Scientist: The binder covers a surface of an archaeal GyrI-like domain-containing protein, from Methanomicrobia, that includes a helix, the loop after it, and an acidic patch farther along the chain.

The target sequence is MVSKDSFTVDIKLVPELQVAYIPHGGPYKGDTGLFERLFERLFAWAGARNLLQPETKALAVYYADPEVTDESQLSMSVCITVPEGTEAGDSVDVMTLPDGTYAIAHFEIDQDEYEAAWNALYGLWLPESGYQPDNYRAPFELYLNDPREHPQHKHIVDIYLPLESR

The starting minibinder, 81 residues long, is SKFDKIVEKLKSLDELAREKGEKFERDVEENPDLTDEEIKEKLMGVVGGLLVMSQNIEDEEERERVAKGLMELQEEIREVN

In silico complex, binder last:
């Protein structure tokens, strides 16, 4: 169970990010094999093109709220950051994640706690924050570790929630 | 296979790279229909993923050593015919 005291939130103006991505429509919740396969394809694509650097970040962008969206209508993209000017190809596309104000929520969670983390951010933090979500930009997860390296196999992840300017 | 030296270098980098290299070897063994190009793509995906993960290594010298090794392996993989 993820409580309000188990994560921290920083509010920052975040610059735009250039990403290469593979979109996925349909069910994804709890499907770790799907995420592994999509990221492996993306890493192979980027490695072949000499696009991977130590500073490259991996992230997932979510386009629909799973709490209110039928599974057949869910949509997400696995992404990596890439240099400006990177060209699409071989079923990998390129887009810009917009700059702006984000709530950046830091979680250290078990594999089965991602839904609870999102619910805590939207249900516990956001109502008391004084901010409104910006519905024109998609939220995303930014992955900070491989949980197999963590002594307790925790997933260290930042959730980026776009906020309207005050 | 033509990738054996690369995989041995990979497995020597650190514990995570050893685990991923061993899993890669099992996956290839269990899928004998994979072409050399498919094996190359799979290995590049493994090495690329490890490079992204190398940022999590706390010790700066170890992080730089592992990242450099993975960058070199990417080049070696690209050069396999």
């Amino acid at each position: 169970m993820v409580s309000k005291d188990s994560f921290t939130v920083d509010i920052k103006l975040v610059p735009e990010l250039q990403v290469a991505y593979i979109p996925h429509g349909g069910p994804y919740k709890g499907d770790t094999g799907l995420f592994e396969r999509l990221f492996e394809r993306l890493f192979a694509w980027a490695g072949a093109r000499n696009l991977l650097q130590p500073e490259t970040k991996a992230l997932a962008v979510y386009y629909a709220d799973p709490e209110v969206t039928d599974e057949s209508q869910l949509s997400m993209s696995v992404c990596i950051t890439v240099p400006e000017g990177t060209e699409a190809g071989d079923s990998v596309d390129v887009m810009t994640l917009p700059d702006g104000t984000y709530a950046i929520a830091h979680f250290e969670i078990d594999q089965d706690e991602y839904e609870a983390a999102w619910n805590a951010l939207y249900g516990l933090w956001l109502p008391e924050s004084g901010y409104q979500p910006d519905n024109y930009r998609a939220p995303f997860e930014l992955y900070l570790n491989d949980p197999r390296e963590h002594p307790q196999h925790k997933h260290i992840v930042d959730i980026y929630l776009p906020l309207e300017s005050r | 296979s033509k990738f054996d030296k690369i995989v041995e270098k990979l497995k020597s980098l650190d514990e995570l790279a050893r685990e991923k290299g061993e899993k890669f070897e099992r996956d290839v063994e269990e899928n004998p229909d994979l072409t050399d190009e498919e094996i190359k793509e799979k290995l590049m995906g493994v090495v690329g993923g490890l490079l992204v993960m190398s940022q999590n290594i706390e010790d700066e010298e170890e992080r730089e050593r592992v990242a450099k090794g993975l960058m070199e392996l990417q080049e070696e993989i690209r050069e396999v015919n």

Colleague: All the structures and outcomes here come from computational prediction, with nothing measured. Each variant is compared with its parent, the best design up to that point.

Scientist: What happens with L16H, in the binder's second helix?

Colleague: L16 rests against target D146 and E149. The edit is predicted to improve binding and is carried forward. Histidine keeps both contacts and adds a hydrogen bond to D146, which probably suits this acidic patch better than leucine's hydrocarbon.

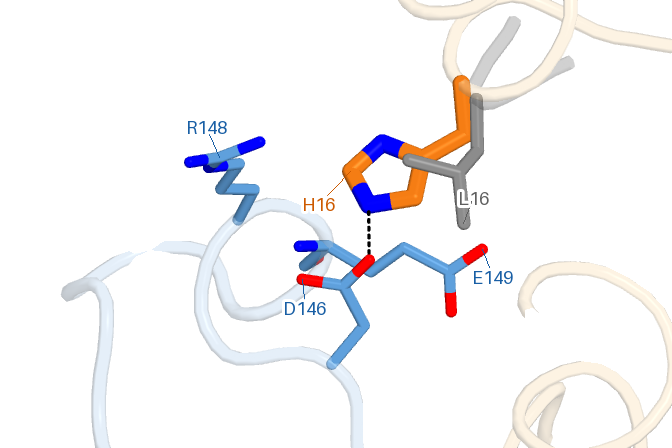
L16H beside target D146, R148 and E149, with the old side chain gray, the new one orange and target residues blue. Each close-up shows one of several predicted models, with close polar atoms joined by dashes; the text counts only contacts that most of the models share.

Scientist: And M71T, in the fourth helix?

Colleague: M71 lies against target Q53. The variant ranks far worse, so the parent stays. No reliable binding arrangement emerges, perhaps because short, polar threonine cannot fill the space beside the target loop.

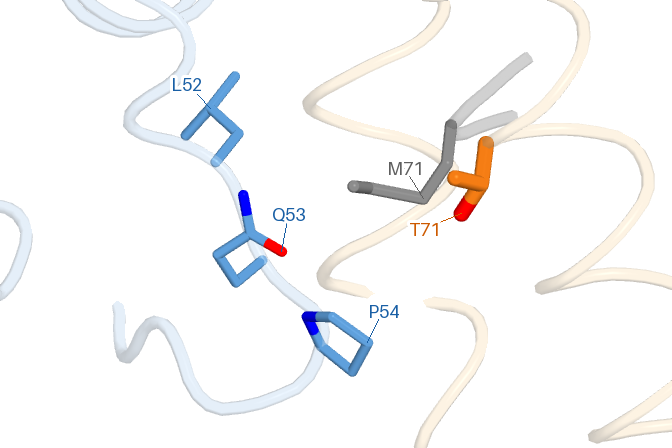
M71T with target L52, Q53 and P54.

Scientist: What about L50A, in the third helix?

Colleague: L50 has no consistent contact with the target. The edit is predicted to boost binding greatly and joins the parent. Alanine makes no lasting contact either, but binder K20 gains salt bridges to target D146 and E149, while binder N56 loses its hydrogen bond to the backbone of target L144. The smaller side chain may let the binder's helices settle differently.

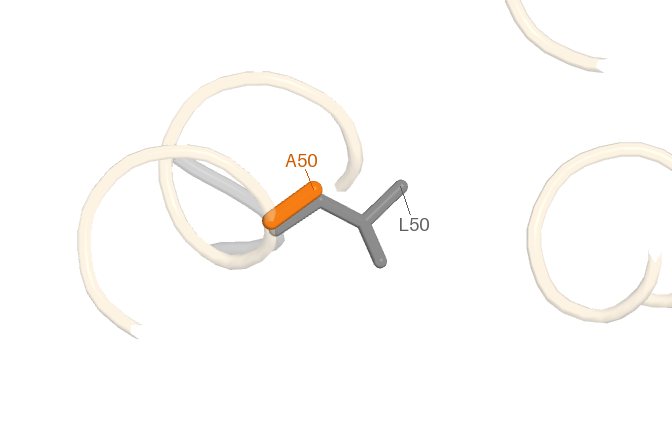
L50A, with no target residue near enough to draw.

Scientist: Suppose E41I, V52S and R78Q come together.

Colleague: Binder E41 grazes target A44, and binder V52 sits against target F43 and T56. Binder R78 lies along target A48 and N50, hydrogen bonding to N50 and the G47 backbone. The combination is computed to be highly unfavorable and is dropped. The binder's placement becomes uncertain. Losing valine's packing or arginine's reach could be responsible, but the edits cannot be separated.

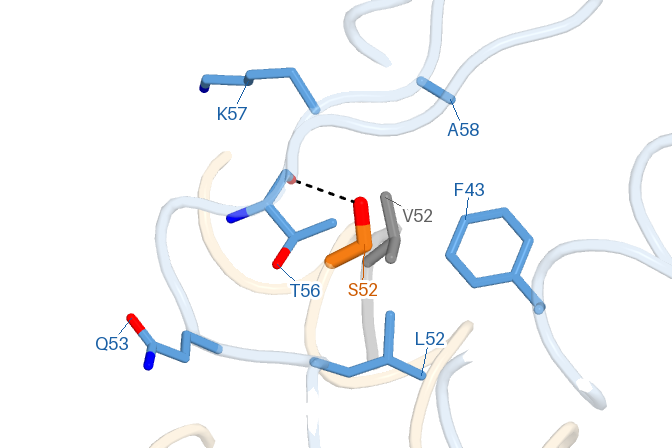
V52S amid target residues including F43, L52 and T56.

Scientist: How does E58K fare?

Colleague: E58 sits in a binder loop with no regular partner on the target. This variant ranks much worse and is set aside. Lysine finds no partner either, and binder K20 loses its salt bridge to target E149. The contacts do not clearly explain so large an effect.

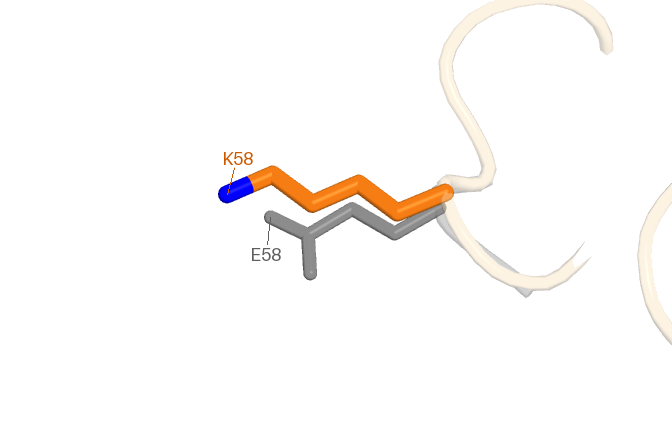
E58K, with no target residue within drawing distance.

Scientist: What does H16Y do?

Colleague: In the current parent, H16 leans only on target E149. Tyrosine is predicted to impair binding severely, so histidine stays. Y16 touches target D146 and E149 and hydrogen bonds to D146. Binder N56 regains its packing and backbone hydrogen bond with target L144, while binder K20 loses its bridge to E149. The larger ring may shift the interface, and added contacts need not mean a better fit.

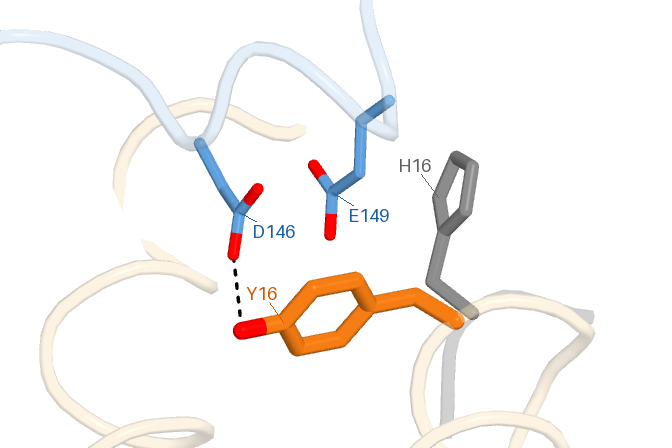
H16Y next to target D146 and E149.

Scientist: And N56F, in the third helix?

Colleague: N56 rests on target N145. The edit is predicted to be harmless but brings no gain, so it is not kept. Phenylalanine covers target L144 and N145. Binder H16 gains a hydrogen bond to target E149, and binder Q55 bonds to target K57 and the T56 backbone. However, binder K20 loses its salt bridges and binder M53 leaves target N145. These changes may cancel out.

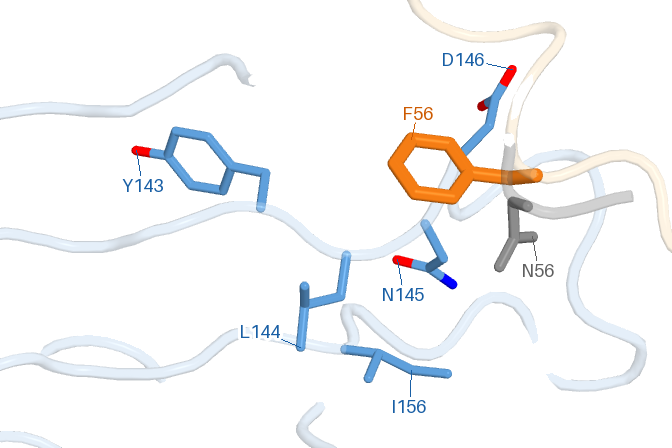
N56F near target Y143, L144, N145, D146 and I156.

Scientist: What about N56R instead?

Colleague: Again the asparagine starts against target N145. Arginine ranks far worse and is discarded. It touches the same residue, so the contacts leave the result unexplained.

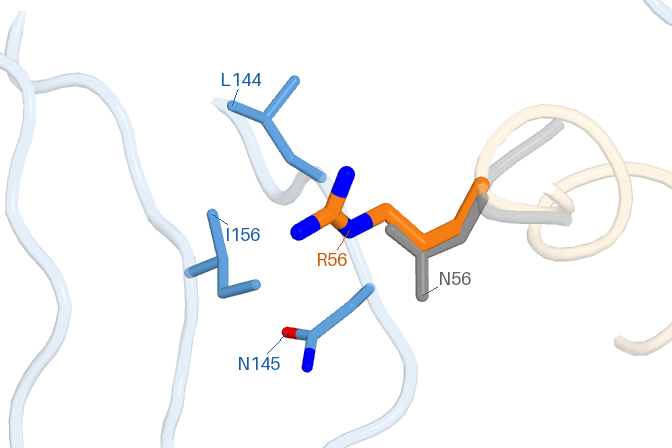
N56R with target L144, N145 and I156.

Scientist: How do E41Q, V52A and N56L behave together?

Colleague: E41 brushes target A44, V52 meets target F43 and T56, and N56 meets target N145. The set is predicted to be very harmful, and the parent stands. The binder cannot be placed with confidence. The variant containing V52S also ends this way, hinting that valine's nonpolar bulk matters, though neither variant isolates it.

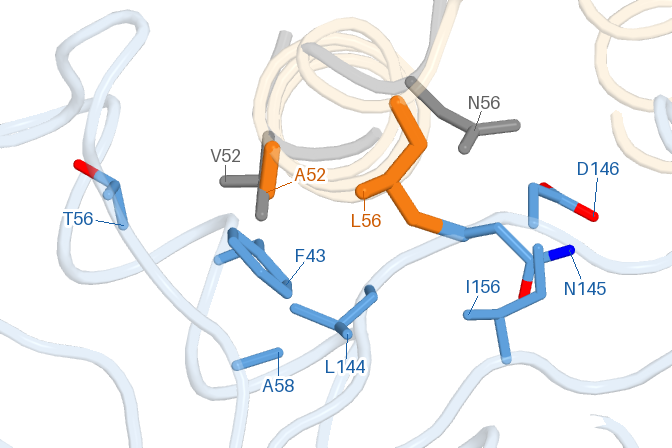
V52A and N56L with target residues including F43, T56, L144 and N145.

Scientist: What follows from M53V?

Colleague: M53 reaches from the third helix to target N145 and D146. Valine is predicted to diminish binding sharply and is not adopted. It touches only D146. Binder H16 gains a hydrogen bond to target E149 as binder K20 loses its bridge there, and binder N56 trades target N145 for a bond to the L144 backbone. A short, branched side chain may fit less well than flexible methionine.

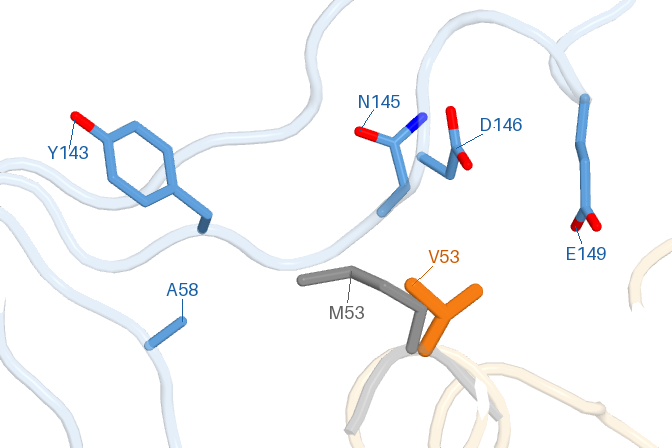
M53V near target A58, Y143, N145, D146 and E149.

Scientist: And the charge reversal E75K?

Colleague: E75, in the fourth helix, has no persistent target contact. The variant ranks about level with the parent, which is retained. Lysine does not engage the target either, so charge here probably matters little.

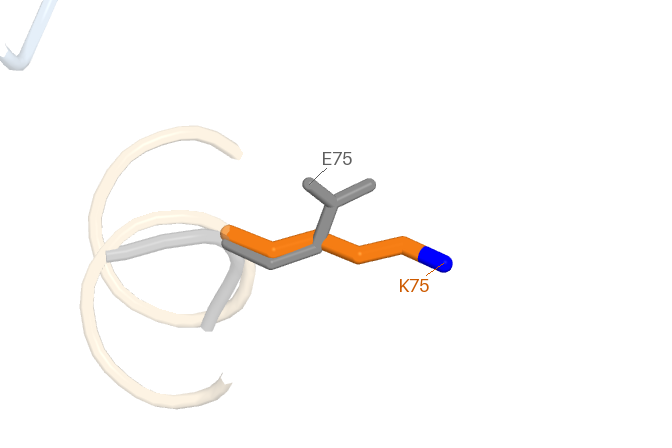
E75K, with no target residue close enough to show.

Scientist: What does M71Q give?

Colleague: The methionine contacts target Q53. Glutamine is computed to be strongly unfavorable, so M71 remains. Q71 only skims target Q53 and P54, binder L51 loses its packing against both, and binder K20 loses its bridge to target E149. Taken with threonine, this suggests that a long nonpolar side chain supports the packing around the target loop.

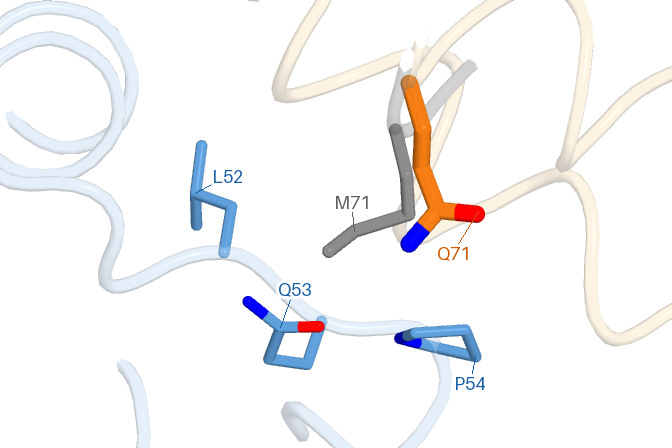
M71Q beside target L52, Q53 and P54.

Scientist: How about M44K, in the third helix?

Colleague: M44 lies over A44 and G47 of the target helix. Lysine ranks far below the parent and is dropped. The prediction yields no dependable complex. Those small target residues probably present a shallow surface that suits methionine and offers nothing to compensate a buried charge.

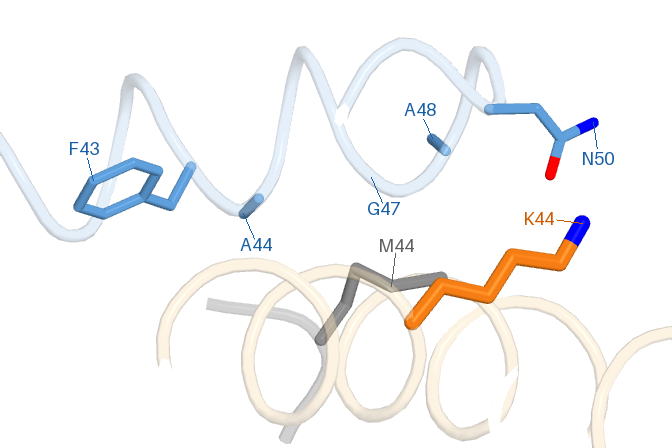
M44K with target F43, A44, G47, A48 and N50.

Scientist: Where does M53L lead?

Colleague: The parent's methionine sits against target N145 and D146. Leucine is predicted to be very harmful, so M53 stays. It meets the same target residues, and the contacts alone do not account for the drop. Since valine also fares badly, the position may need methionine's unbranched, flexible shape as well as its nonpolar character.

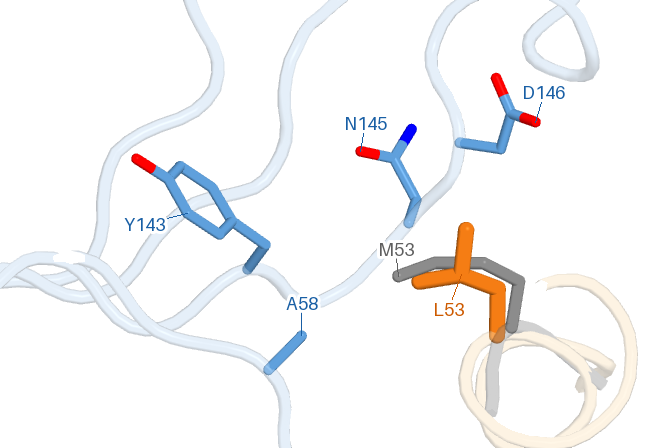
M53L with target A58, Y143, N145 and D146.

Scientist: What if K20N, M44H and G48W are combined?

Colleague: K20 forms salt bridges with target D146 and E149, close to the like charge of target R148. M44 covers target A44 and G47, and G48 lightly touches target F43 and L52. Together the edits are predicted to impair binding greatly, and none is kept. The binding arrangement is unresolved. Tryptophan might crowd a close approach between helices, but either other edit could contribute.

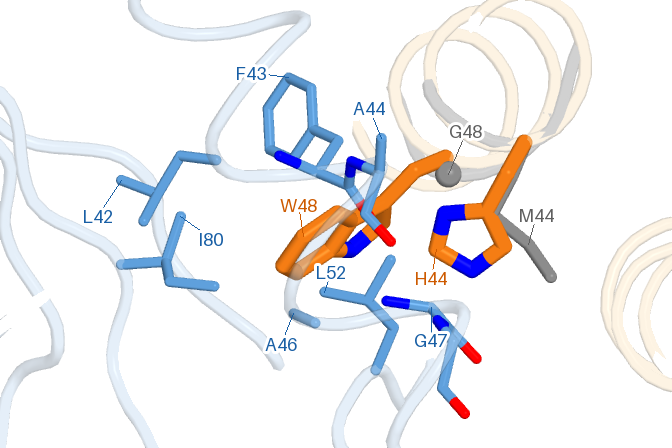
G48W and M44H, laid onto the parent's pose, with target residues including F43, A44, G47 and L52.

Scientist: And K20P with E41R and R78F?

Colleague: Binder K20 pairs with target D146 and E149, and E41 just reaches target A44. Binder R78 runs along target A48 and N50, with hydrogen bonds to N50 and the G47 backbone. This variant ranks much worse, leaving the parent unchanged. Its position on the target is too uncertain to assign contacts. Proline may disrupt the second helix, and phenylalanine cannot supply arginine's hydrogen bonds, but no single edit can be blamed.

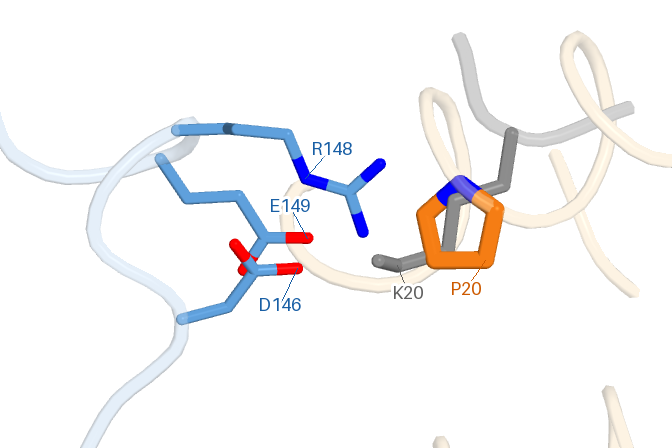
K20P near target D146, R148 and E149.

Scientist: What is the effect of A67E, in the fourth helix?

Colleague: A67 sits against P54 in the target loop. The edit is computed to be markedly unfavorable and is left out. Glutamate still meets P54, while binder Q55 gains a hydrogen bond to target K57 and binder N56 gains one to the backbone of target L144. Those gains do not explain the decline. A larger, charged side chain may be costly against proline's nonpolar ring.

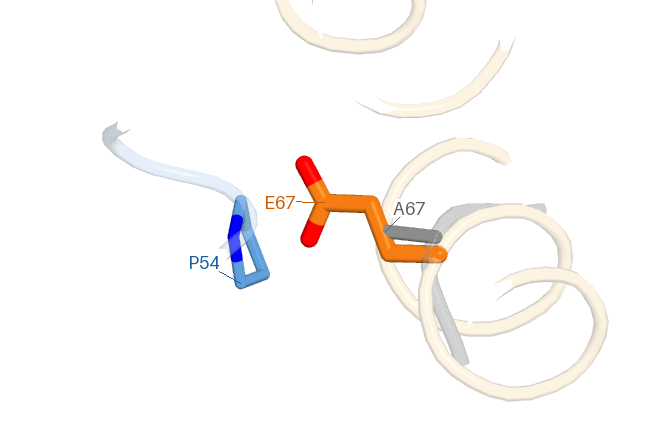
A67E beside target P54.

Scientist: How do K20L, E58K and Q74M fare together?

Colleague: K20 bridges to target D146 and E149 while lying near positively charged target R148. E58 has no stable target contact, and Q74, in the fourth helix, grazes target G47 and L52. The combination is predicted to be helpful, and all three edits are kept. L20 gives up the salt bridges and only brushes R148, K58 still has no regular partner, and M74 settles against target L52. Binder H16 also regains its packing and hydrogen bond with target D146.

Relief of the repulsion near R148, better nonpolar packing at L52, or both may be responsible, but neither K20L nor Q74M is tested alone. E58K by itself ranks far worse, so its presence here is no evidence that it helps.

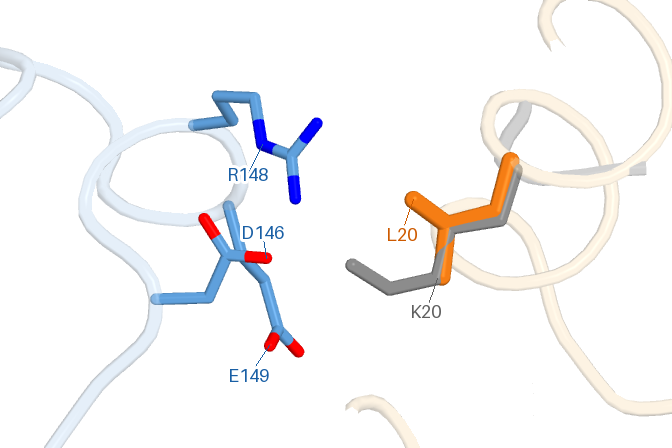
K20L with target D146, R148 and E149.

Scientist: Which design comes out best overall?

Colleague: That last variant, which carries L16H, K20L, L50A, E58K and Q74M. It ranks far better than the starting design, and its interface is predicted with confidence.

Its sequence is SKFDKIVEKLKSLDEHARELGEKFERDVEENPDLTDEEIKEKLMGVVGGALVMSQNIKDEEERERVAKGLMELMEEIREVN

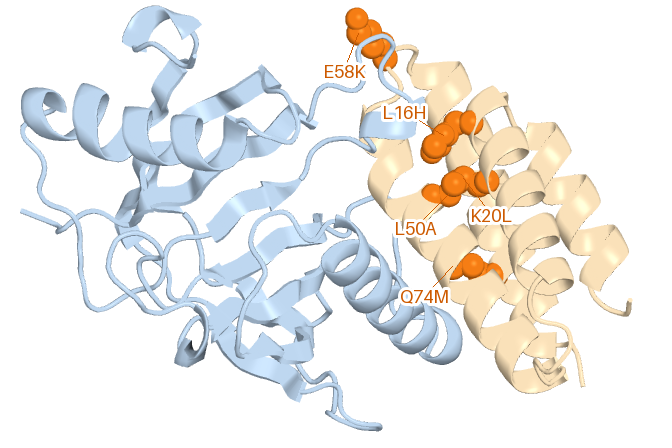
The whole final complex, with the target pale blue, the binder pale orange and the side chains that differ from the start as orange spheres.

Scientist: So what does this target want from a binder?

Colleague: The predictions favor a largely nonpolar face, supplied by the binder's third and fourth helices, against the target helix and the loop after it. Binder M44 covers target A44 and G47, binder V52 meets target F43 and T56, and binder L51 lies along target L52, Q53 and P54. The fourth helix adds small A67 against target P54, with long M71 and M74 against target Q53 and L52, respectively.

Polar contacts surround that face in the modelled complex. Binder K42 pairs with target E40, binder Q55 bonds to the backbone of target P54, and binder R78 bonds to target N50 and the G47 backbone, though none of these is tested alone. At the acidic patch around target D146 and E149, the predictions favor histidine over leucine or tyrosine at binder position 16, and methionine over valine or leucine at 53. Salt bridges from binder position 20 appear dispensable, at least in the final combination. Alanine is preferred to leucine at binder position 50, even without direct contact.

The predictions argue against a charge at binder position 44 or 67, a polar side chain at 71, and arginine at 56, where phenylalanine is tolerated. Shrinking binder V52, enlarging G48 or replacing R78 also looks risky, although that evidence comes only from variants with several edits.